User: An arginine, with glutamates nearby, sits on the strands of my target, a bacterial HPF/RaiA family ribosome-associated protein. I have a 73-residue helical minibinder for that face.

Target: MKIQINTDKNIQGTEKLEAYATEKINKSLTRFSDNITRIEVHLSDQNADKSGKDDIQCKLEARLKKLQPITVIGRNSAKEKALNDAVNKMKAALDTAVGKQREKS

Starting binder: QRIRLSKKQYDYYYNFFDNFFSKQGSLDDDVLSLGLNKAIYSVREEFGTDDDDDIDDLIRAIFKVFDAYQASL

Structure prediction before any mutation:
């Protein structure tokens, strides 16, 4: 499972964030590693015009061996929490997609 | 290694997002995810490539168009 992490230039502390994201994804999605070829992560700040509170969006795209790719969006004012939100949504989507496949076989 | 969208391709995806999202009642994360999924569903076929690294670059470029669309709202 290859993990690639991309951040918008408005996101600070990217080295620590990339390490956190890699660890979180590996831990949370490890049981799907045989199904996943790659994970694409994209973090951006939706309040780029500085209208007040931070609005961090985390997009995850999981490329799967035998299924269409899955994309989810997580959101929070804190970048680590936006990632956590996206990872949790991806896990639920993978449980559904992979679980149905296993039940049918 | 670095693949970018032509102007026509950029405009295509920007208009795709505008057409899809302008018809929605709200733009919650589920609706945003659906539109993004539809945009990337056939990237392999639309760009005529099976190279996973090329597909990654194209998806990343489409994500940038998506971000540009969201910023325009």
């Amino acid at each position: 499972m290859k993990i690639q992490i991309n951040t918008d230039k408005n996101i600070q502390g990217t080295e620590k964030l990339e390490a956190y994201a890699t660890e979180k994804i590996n831990k949370s999605l490890t049981r799907f590693s045989d199904n996943i070829t790659r994970i694409e992560v994209h973090l951006s700040d939706q309040n780029a015009d500085k209208s007040g509170k931070d609005d961090i969006q985390c997009k995850l795209e999981a490329r799967l061996k035998k299924l269409q790719p899955i994309t989810v969006i997580g959101r929070n004012s804190a970048k680590e929490k936006a990632l956590n939100d996206a990872v949790n949504k991806m896990k639920a989507a993978l449980d559904t997609a992979v679980g149905k496949q296993r039940e049918k076989s | 290694q670095r693949i970018r969208l032509s102007k026509k391709q950029y405009d295509y995806y920007y208009n795709f997002f505008d057409n899809f999202f302008s018809k929605q009642g709200s733009l919650d994360d589920d609706v945003l995810s659906l539109g993004l999924n539809k945009a990337i569903y056939s990237v392999r076929e639309e760009f005529g490539t099976d190279d996973d690294d090329d597909i990654d670059d194209l998806i990343r470029a489409i994500f940038k168009v998506f971000d540009a669309y969201q910023a325009s709202l």

Asp53 in the binder's third helix has no steady contact, while Asp56 forms salt bridges with the target's Arg38 and Arg63. Should I prioritize D53Y with D56Q?

Expert: Every structure and effect here is a model's prediction, with no binding measured. There is no particular reason to: predicted binding is about unchanged. Tyr53 finds no steady partner, and Gln56 hydrogen-bonds to the target's Arg38, so a charge at 56 seems dispensable. The starting binder remains the template, the best design so far.

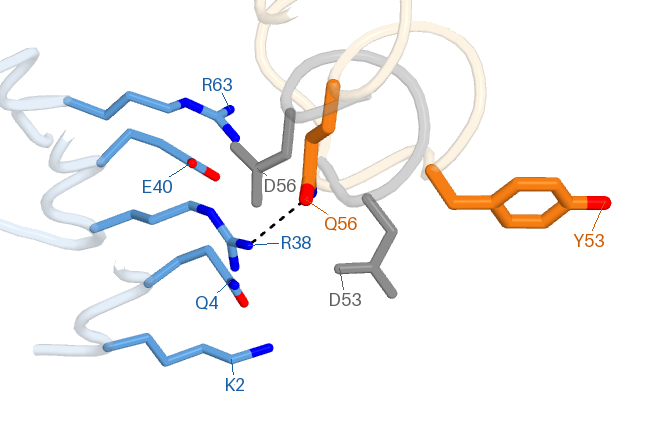
D56Q and D53Y near the target's Arg38, Glu40 and Arg63, with old side chains gray, new ones orange and target residues blue. Only one of the repeated predictions is pictured each time, with dashes for its possible hydrogen bonds; the text goes by what most predictions agree on, which may be fewer bonds.

User: In the binder's second helix, Ser33 hydrogen-bonds to the backbone of the target's Ile73, and Arg44 grazes its Arg63. Does S33A with R44Y weaken binding?

Expert: No, it is predicted to strengthen it. Ala33 rests on the target's Val72 and Ile73, while Tyr44 lies against Arg63 and Pro69 and hydrogen-bonds to Glu61 and Arg63. Better nonpolar fit and less positive charge beside Arg63 could both help. Both mutations enter the template.

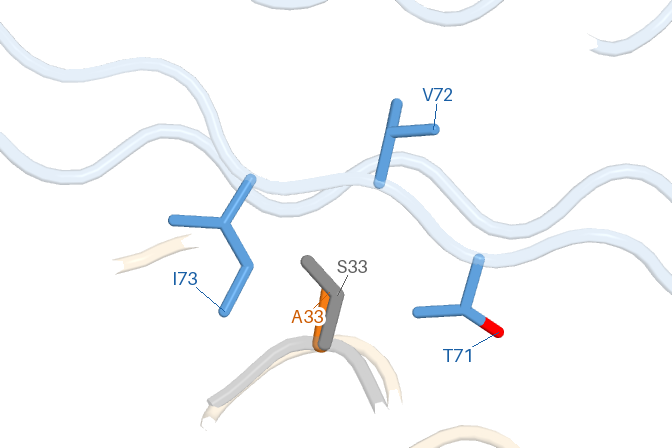
S33A beside the target's Thr71, Val72 and Ile73.

User: Binder Leu32 brushes the target's Gln57, Ile73 and Arg75, and loop residue Asp51 pairs with its Lys2 and Arg63. If I introduce L32N and D51E, what happens?

Expert: Predicted binding decreases, so the template stays. Asn32 only grazes the target's Ile73, and Glu51 its Thr37. The longer acid loses the salt bridges, suggesting that placement matters as well as charge, though Asn32 may share the blame.

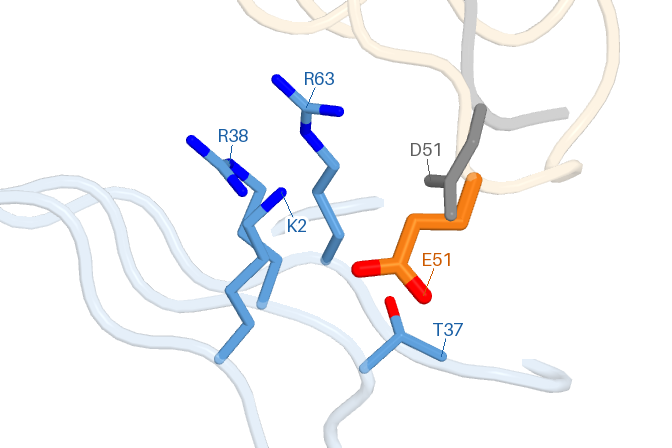
D51E near the target's Lys2, Thr37, Arg38 and Arg63.

User: Binder Asp56 pairs with the target's Arg38 and Arg63, Ile59 skims Glu61, and Arg60 pairs with Glu40 but sits near Arg38. Do D56S, I59L and R60S favour binding or disfavour it?

Expert: They favour it in the model and join the template. Ser56 hydrogen-bonds to the target's Arg38, Glu40 and Arg63, Leu59 settles against Glu40 and Glu61, and Ser60 just reaches His42. Neutral residues may suit this patch of mixed charges, since a hydroxyl can both donate and accept hydrogen bonds.

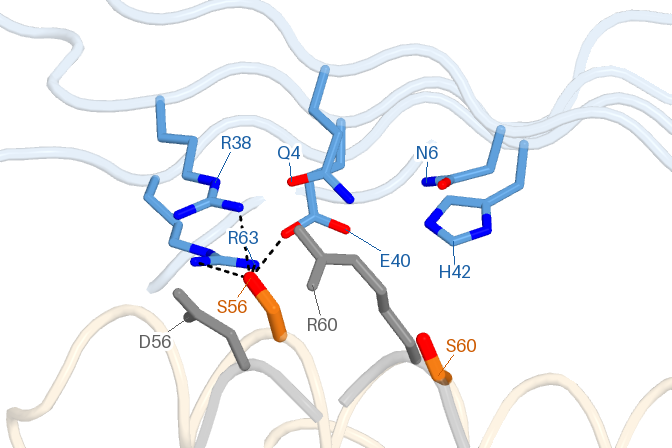
D56S and R60S near the target's Arg38, Glu40, His42 and Arg63.

User: Binder Ile40 leans on the target's Thr71, and Tyr41 on its Gln68. Should I prioritize I40S with Y41T?

Expert: No, predicted binding falls, so keep the template. Thr41 still meets the target's Gln68, but Ser40 hardly reaches Pro69 and Thr71. The smaller side chains probably bury less surface.

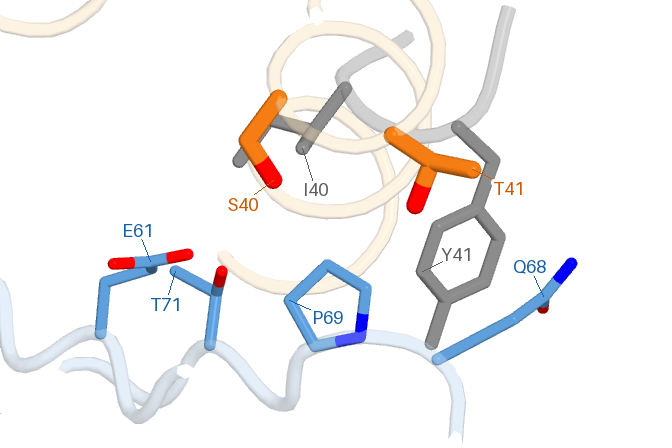
Y41T and I40S near the target's Gln68, Pro69 and Thr71.

User: Binder Asp52 forms salt bridges with the target's Arg38 and Arg63, and its backbone also bonds to Arg63. Ser56 bonds to both and to Glu40. Does D52P with S56D weaken binding?

Expert: Yes, the predicted loss is large, and neither is kept. Pro52 only brushes the target's Arg63. Asp56 pairs with the arginines but sits close to Glu40. Lost polar contacts at 52 and repulsion at 56 are both plausible causes.

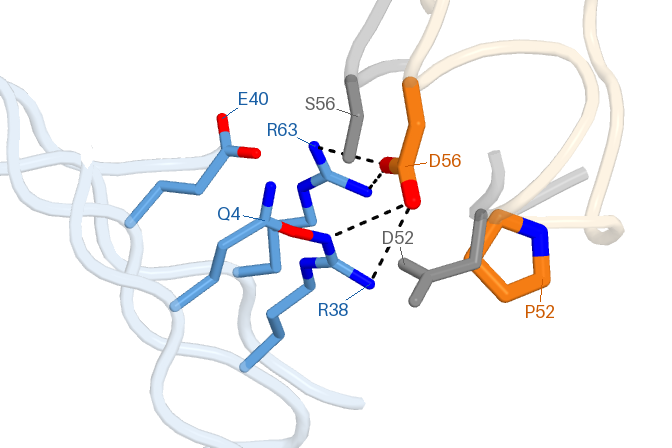
S56D and D52P near the target's Arg38, Glu40 and Arg63.

User: Binder Asp29 pairs with the target's Arg75, Ala33 touches Ile73, Leu36 nestles among Lys59, Thr71 and Ile73, and Tyr44 covers Pro69. What happens with D29E, A33L, L36E and Y44R?

Expert: Predicted binding drops sharply, and the template stands. The model cannot place this binder reliably, so there are no new contacts to read. A charge in Leu36's largely nonpolar seat is one suspect among several.

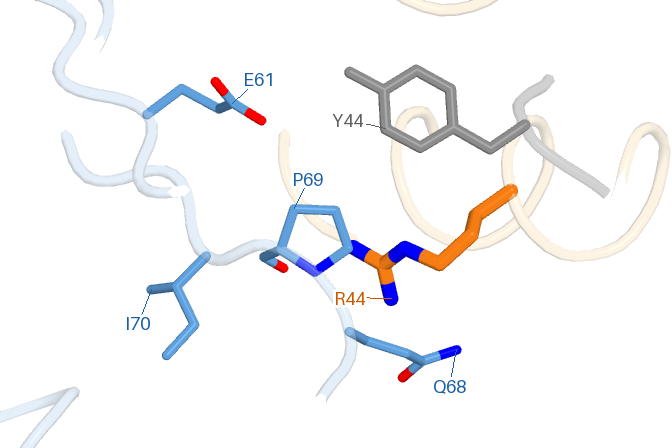
Y44R laid onto the earlier design's pose, near the target's Glu61, Gln68 and Pro69.

User: Binder Tyr44 covers the target's Pro69, Leu59 lies on Glu40 and Glu61, and Ser60 grazes His42. Does reverting them, with Y44R, L59I and S60R, favour binding?

Expert: The prediction disfavours it, leaving the template unchanged. Arg60 regains the target's Glu40 and bonds to Gln4 but sits near Arg38, Arg44 approaches Arg63, and Ile59 makes only glancing contact. Repulsion and looser packing may outweigh the restored salt bridge.

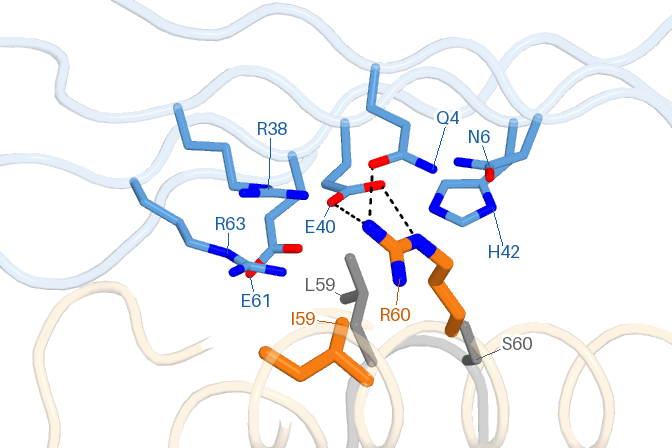
S60R and L59I near the target's Arg38, Glu40, Glu61 and Arg63.

User: Binder Ile40 touches the target's Thr71, Phe63 lies against His42 and Lys59, and Gln70 hydrogen-bonds to Gln57. Should I prioritize I40T, F63M and Q70G?

Expert: No, binding is expected to fall, so the template holds. Met63 keeps the same partners, but Thr40 scarcely meets the target's Thr71 and Gly70 has no steady contact. Thinner packing could explain it, as could glycine loosening the helix.

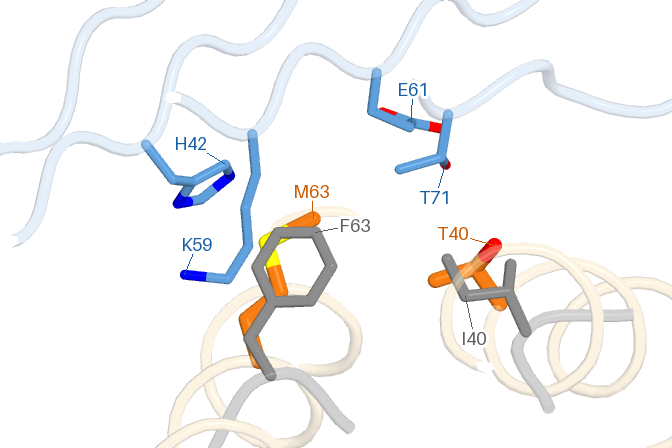
F63M and I40T near the target's His42, Lys59 and Thr71.

User: Binder Leu36 sits among the target's Lys59, Thr71 and Ile73, and Tyr44 on its Pro69. Does L36F with Y44K weaken binding?

Expert: Yes, in the model it does, and both are dropped. Phe36 only skims the target's Thr71, and Lys44 has no steady partner. Position 36 seems to need leucine's shape as well as its nonpolar character.

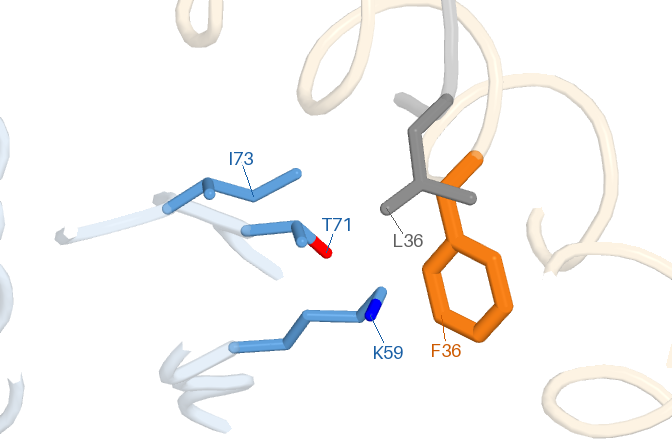
L36F near the target's Lys59, Thr71 and Ile73.

User: Gly25, in a binder loop, has no steady contact, and Ala33 touches the target's Ile73. I'm planning G25D and A33S. What happens to binding?

Expert: It is predicted to decrease, so the template stays. Ser33 still touches the target's Ile73 and bonds to its backbone, but binder Asp29 loses its contact with Ile73. Asp25 has no steady partner. The contacts don't clearly explain this, and losing glycine might strain the loop.

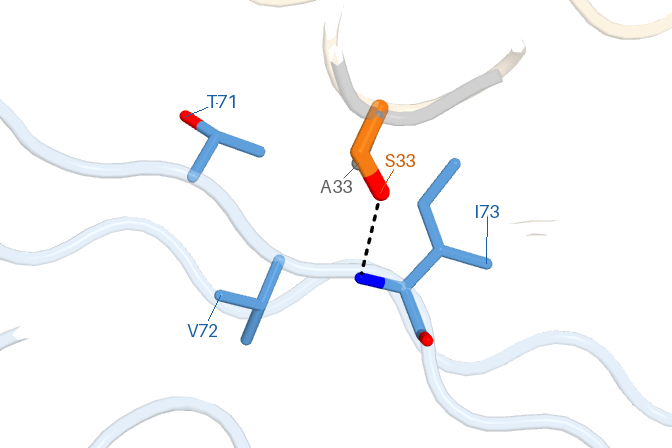
A33S beside the target's Thr71, Val72 and Ile73.

User: Tyr10 in the binder's first helix has no steady contact, while Ile55 lies against the target's Arg63. Do Y10F and I55Q favour binding or disfavour it?

Expert: They are predicted to favour it, and both join the template. Gln55 still lies against the target's Arg63, and Phe10 stays off the interface. Binder Ala33 regains the target's Val72, but that also happens in poorer variants, so the contacts leave the gain unexplained.

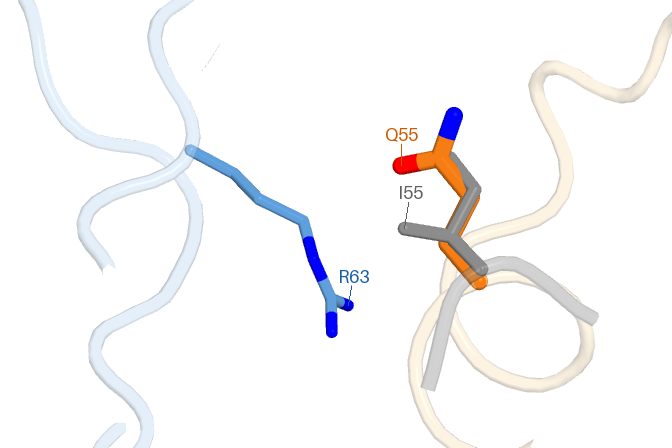
I55Q beside the target's Arg63.

User: Binder Ile40 rests on the target's Thr71, and Asp52 pairs with its Arg38 and Arg63. Should I prioritize I40F with D52P?

Expert: No, predicted binding falls steeply, and neither is kept. Phe40 shifts to the target's Glu61, Pro52 retains only the backbone bond to Arg63, and binder Tyr44 loses its bond to that arginine. Both Pro52 variants fare badly, which casts suspicion on proline without isolating it.

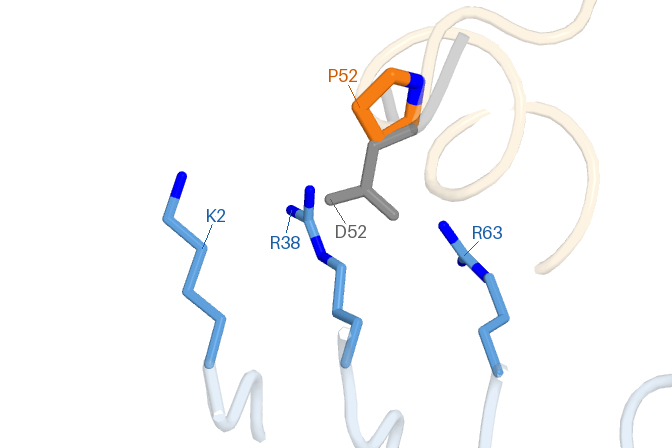
D52P near the target's Lys2, Arg38 and Arg63.

User: Binder Asp11, Phe21 and Asp28 have no steady contacts, and Asp52 pairs with the target's Arg38 and Arg63. Do D11N, F21Y, D28S and D52Q weaken binding?

Expert: No, they strengthen predicted binding, and all enter the template. Gln52 hydrogen-bonds to the target's Arg63 through both side chain and backbone, while the others stay off the interface. Hydrogen bonding may suffice at 52, though the distant mutations could contribute through the fold or overall charge.

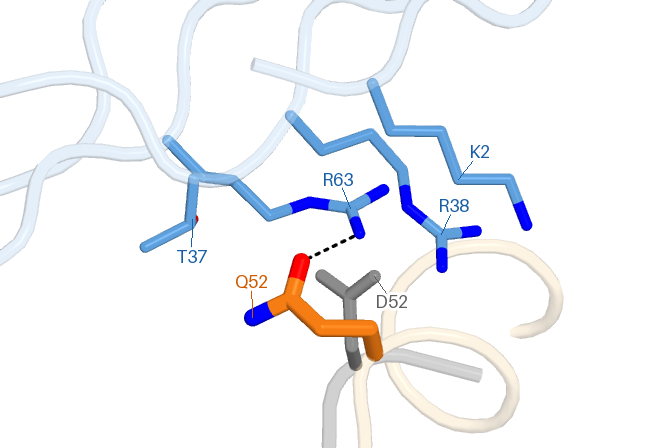
D52Q near the target's Lys2, Thr37, Arg38 and Arg63.

User: Binder Tyr41 touches the target's Gln68, Tyr44 engages Glu61, Arg63 and Pro69, and Phe66 and Asp67 meet Lys59 by packing and a salt bridge. What happens with Y41N, Y44G, F66A and D67S?

Expert: Predicted binding decreases greatly, so the template stands. No dependable binding arrangement emerges. Stripping aromatic rings and a salt bridge together probably leaves too little to hold the binder in place.

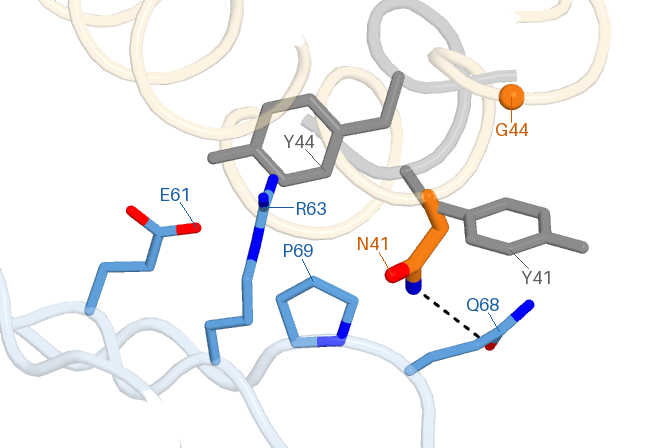
Y44G and Y41N near the target's Glu61, Arg63, Gln68 and Pro69.

User: Binder Gln52 bonds to the target's Arg63, Leu59 lies on Glu40 and Glu61, Phe63 on His42 and Lys59, and Phe66 on Lys59. Do Q52L, L59Y, F63P and F66L favour binding?

Expert: The model strongly disfavours them, and none is kept. Leu52 loses the bonds to the target's Arg63, and Tyr59 moves onto that arginine. Pro63 keeps only His42, while Leu66 still meets Lys59. A mid-helix proline probably distorts the binder, compounding the lost contacts.

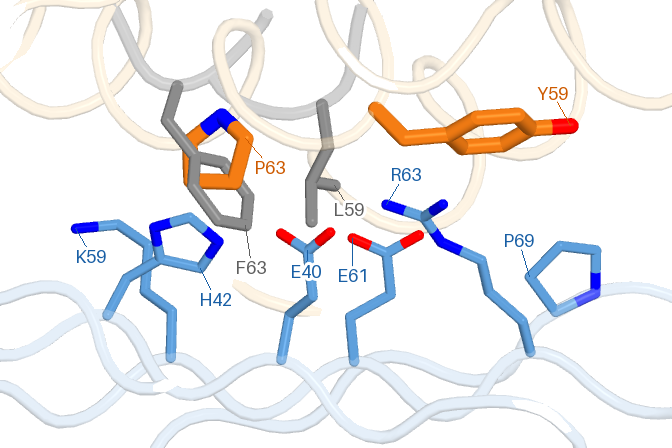
L59Y and F63P near the target's Glu40, His42, Lys59 and Arg63.

User: Which design comes out best, and what does this target want?

Expert: The template from round 14, which has a confidently modelled interface and far better predicted binding than the start. It carries Y10F, D11N, F21Y, D28S, S33A, R44Y, D52Q, I55Q, D56S, I59L and R60S.

Final binder: QRIRLSKKQFNYYYNFFDNFYSKQGSLSDDVLALGLNKAIYSVYEEFGTDDQDDQSDLLSAIFKVFDAYQASL

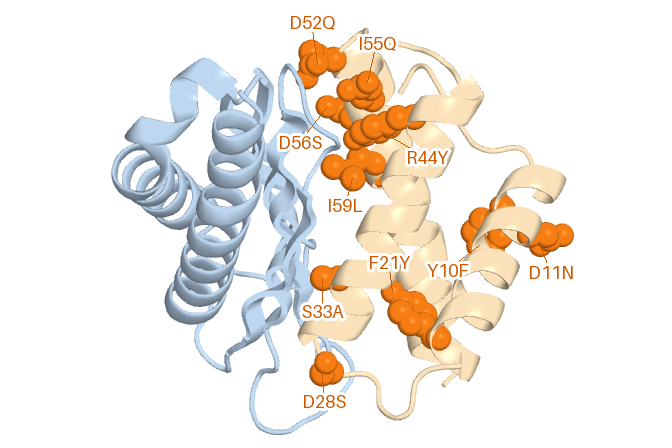
The final complex, with the target pale blue, the binder pale orange and side chains that differ from the start as orange spheres.

Since the mutations come in groups, individual preferences are inferences. On the binder's second helix, the predictions favour snug nonpolar residues, Ala33, Leu36 and Ile40, over the target's strand from Thr71 to Ile73, with Asn37 bonding to its backbone. Binder Tyr41 covers the target's Gln68, and Tyr44 offers a ring and a hydroxyl to Pro69, Glu61 and Arg63.

On the third helix, they favour neutral polar residues, Gln52, Gln55, Ser56 and Ser60, around the target's mixed charges at Arg38, Glu40 and Arg63. Binder Leu59 packs against the target's Glu40 and Glu61, and Phe63 and Phe66 against its Lys59. Around this core, binder Asp29, Asp30, Asp53 and Asp67 pair with the target's Arg75, Lys89, Arg38 and Lys59, respectively.

The predictions argue against positive charge at binder positions 44 and 60, proline at 52 or 63, replacing Leu36 or Ile40 with polar or bulkier residues, and removing several aromatic contacts at once.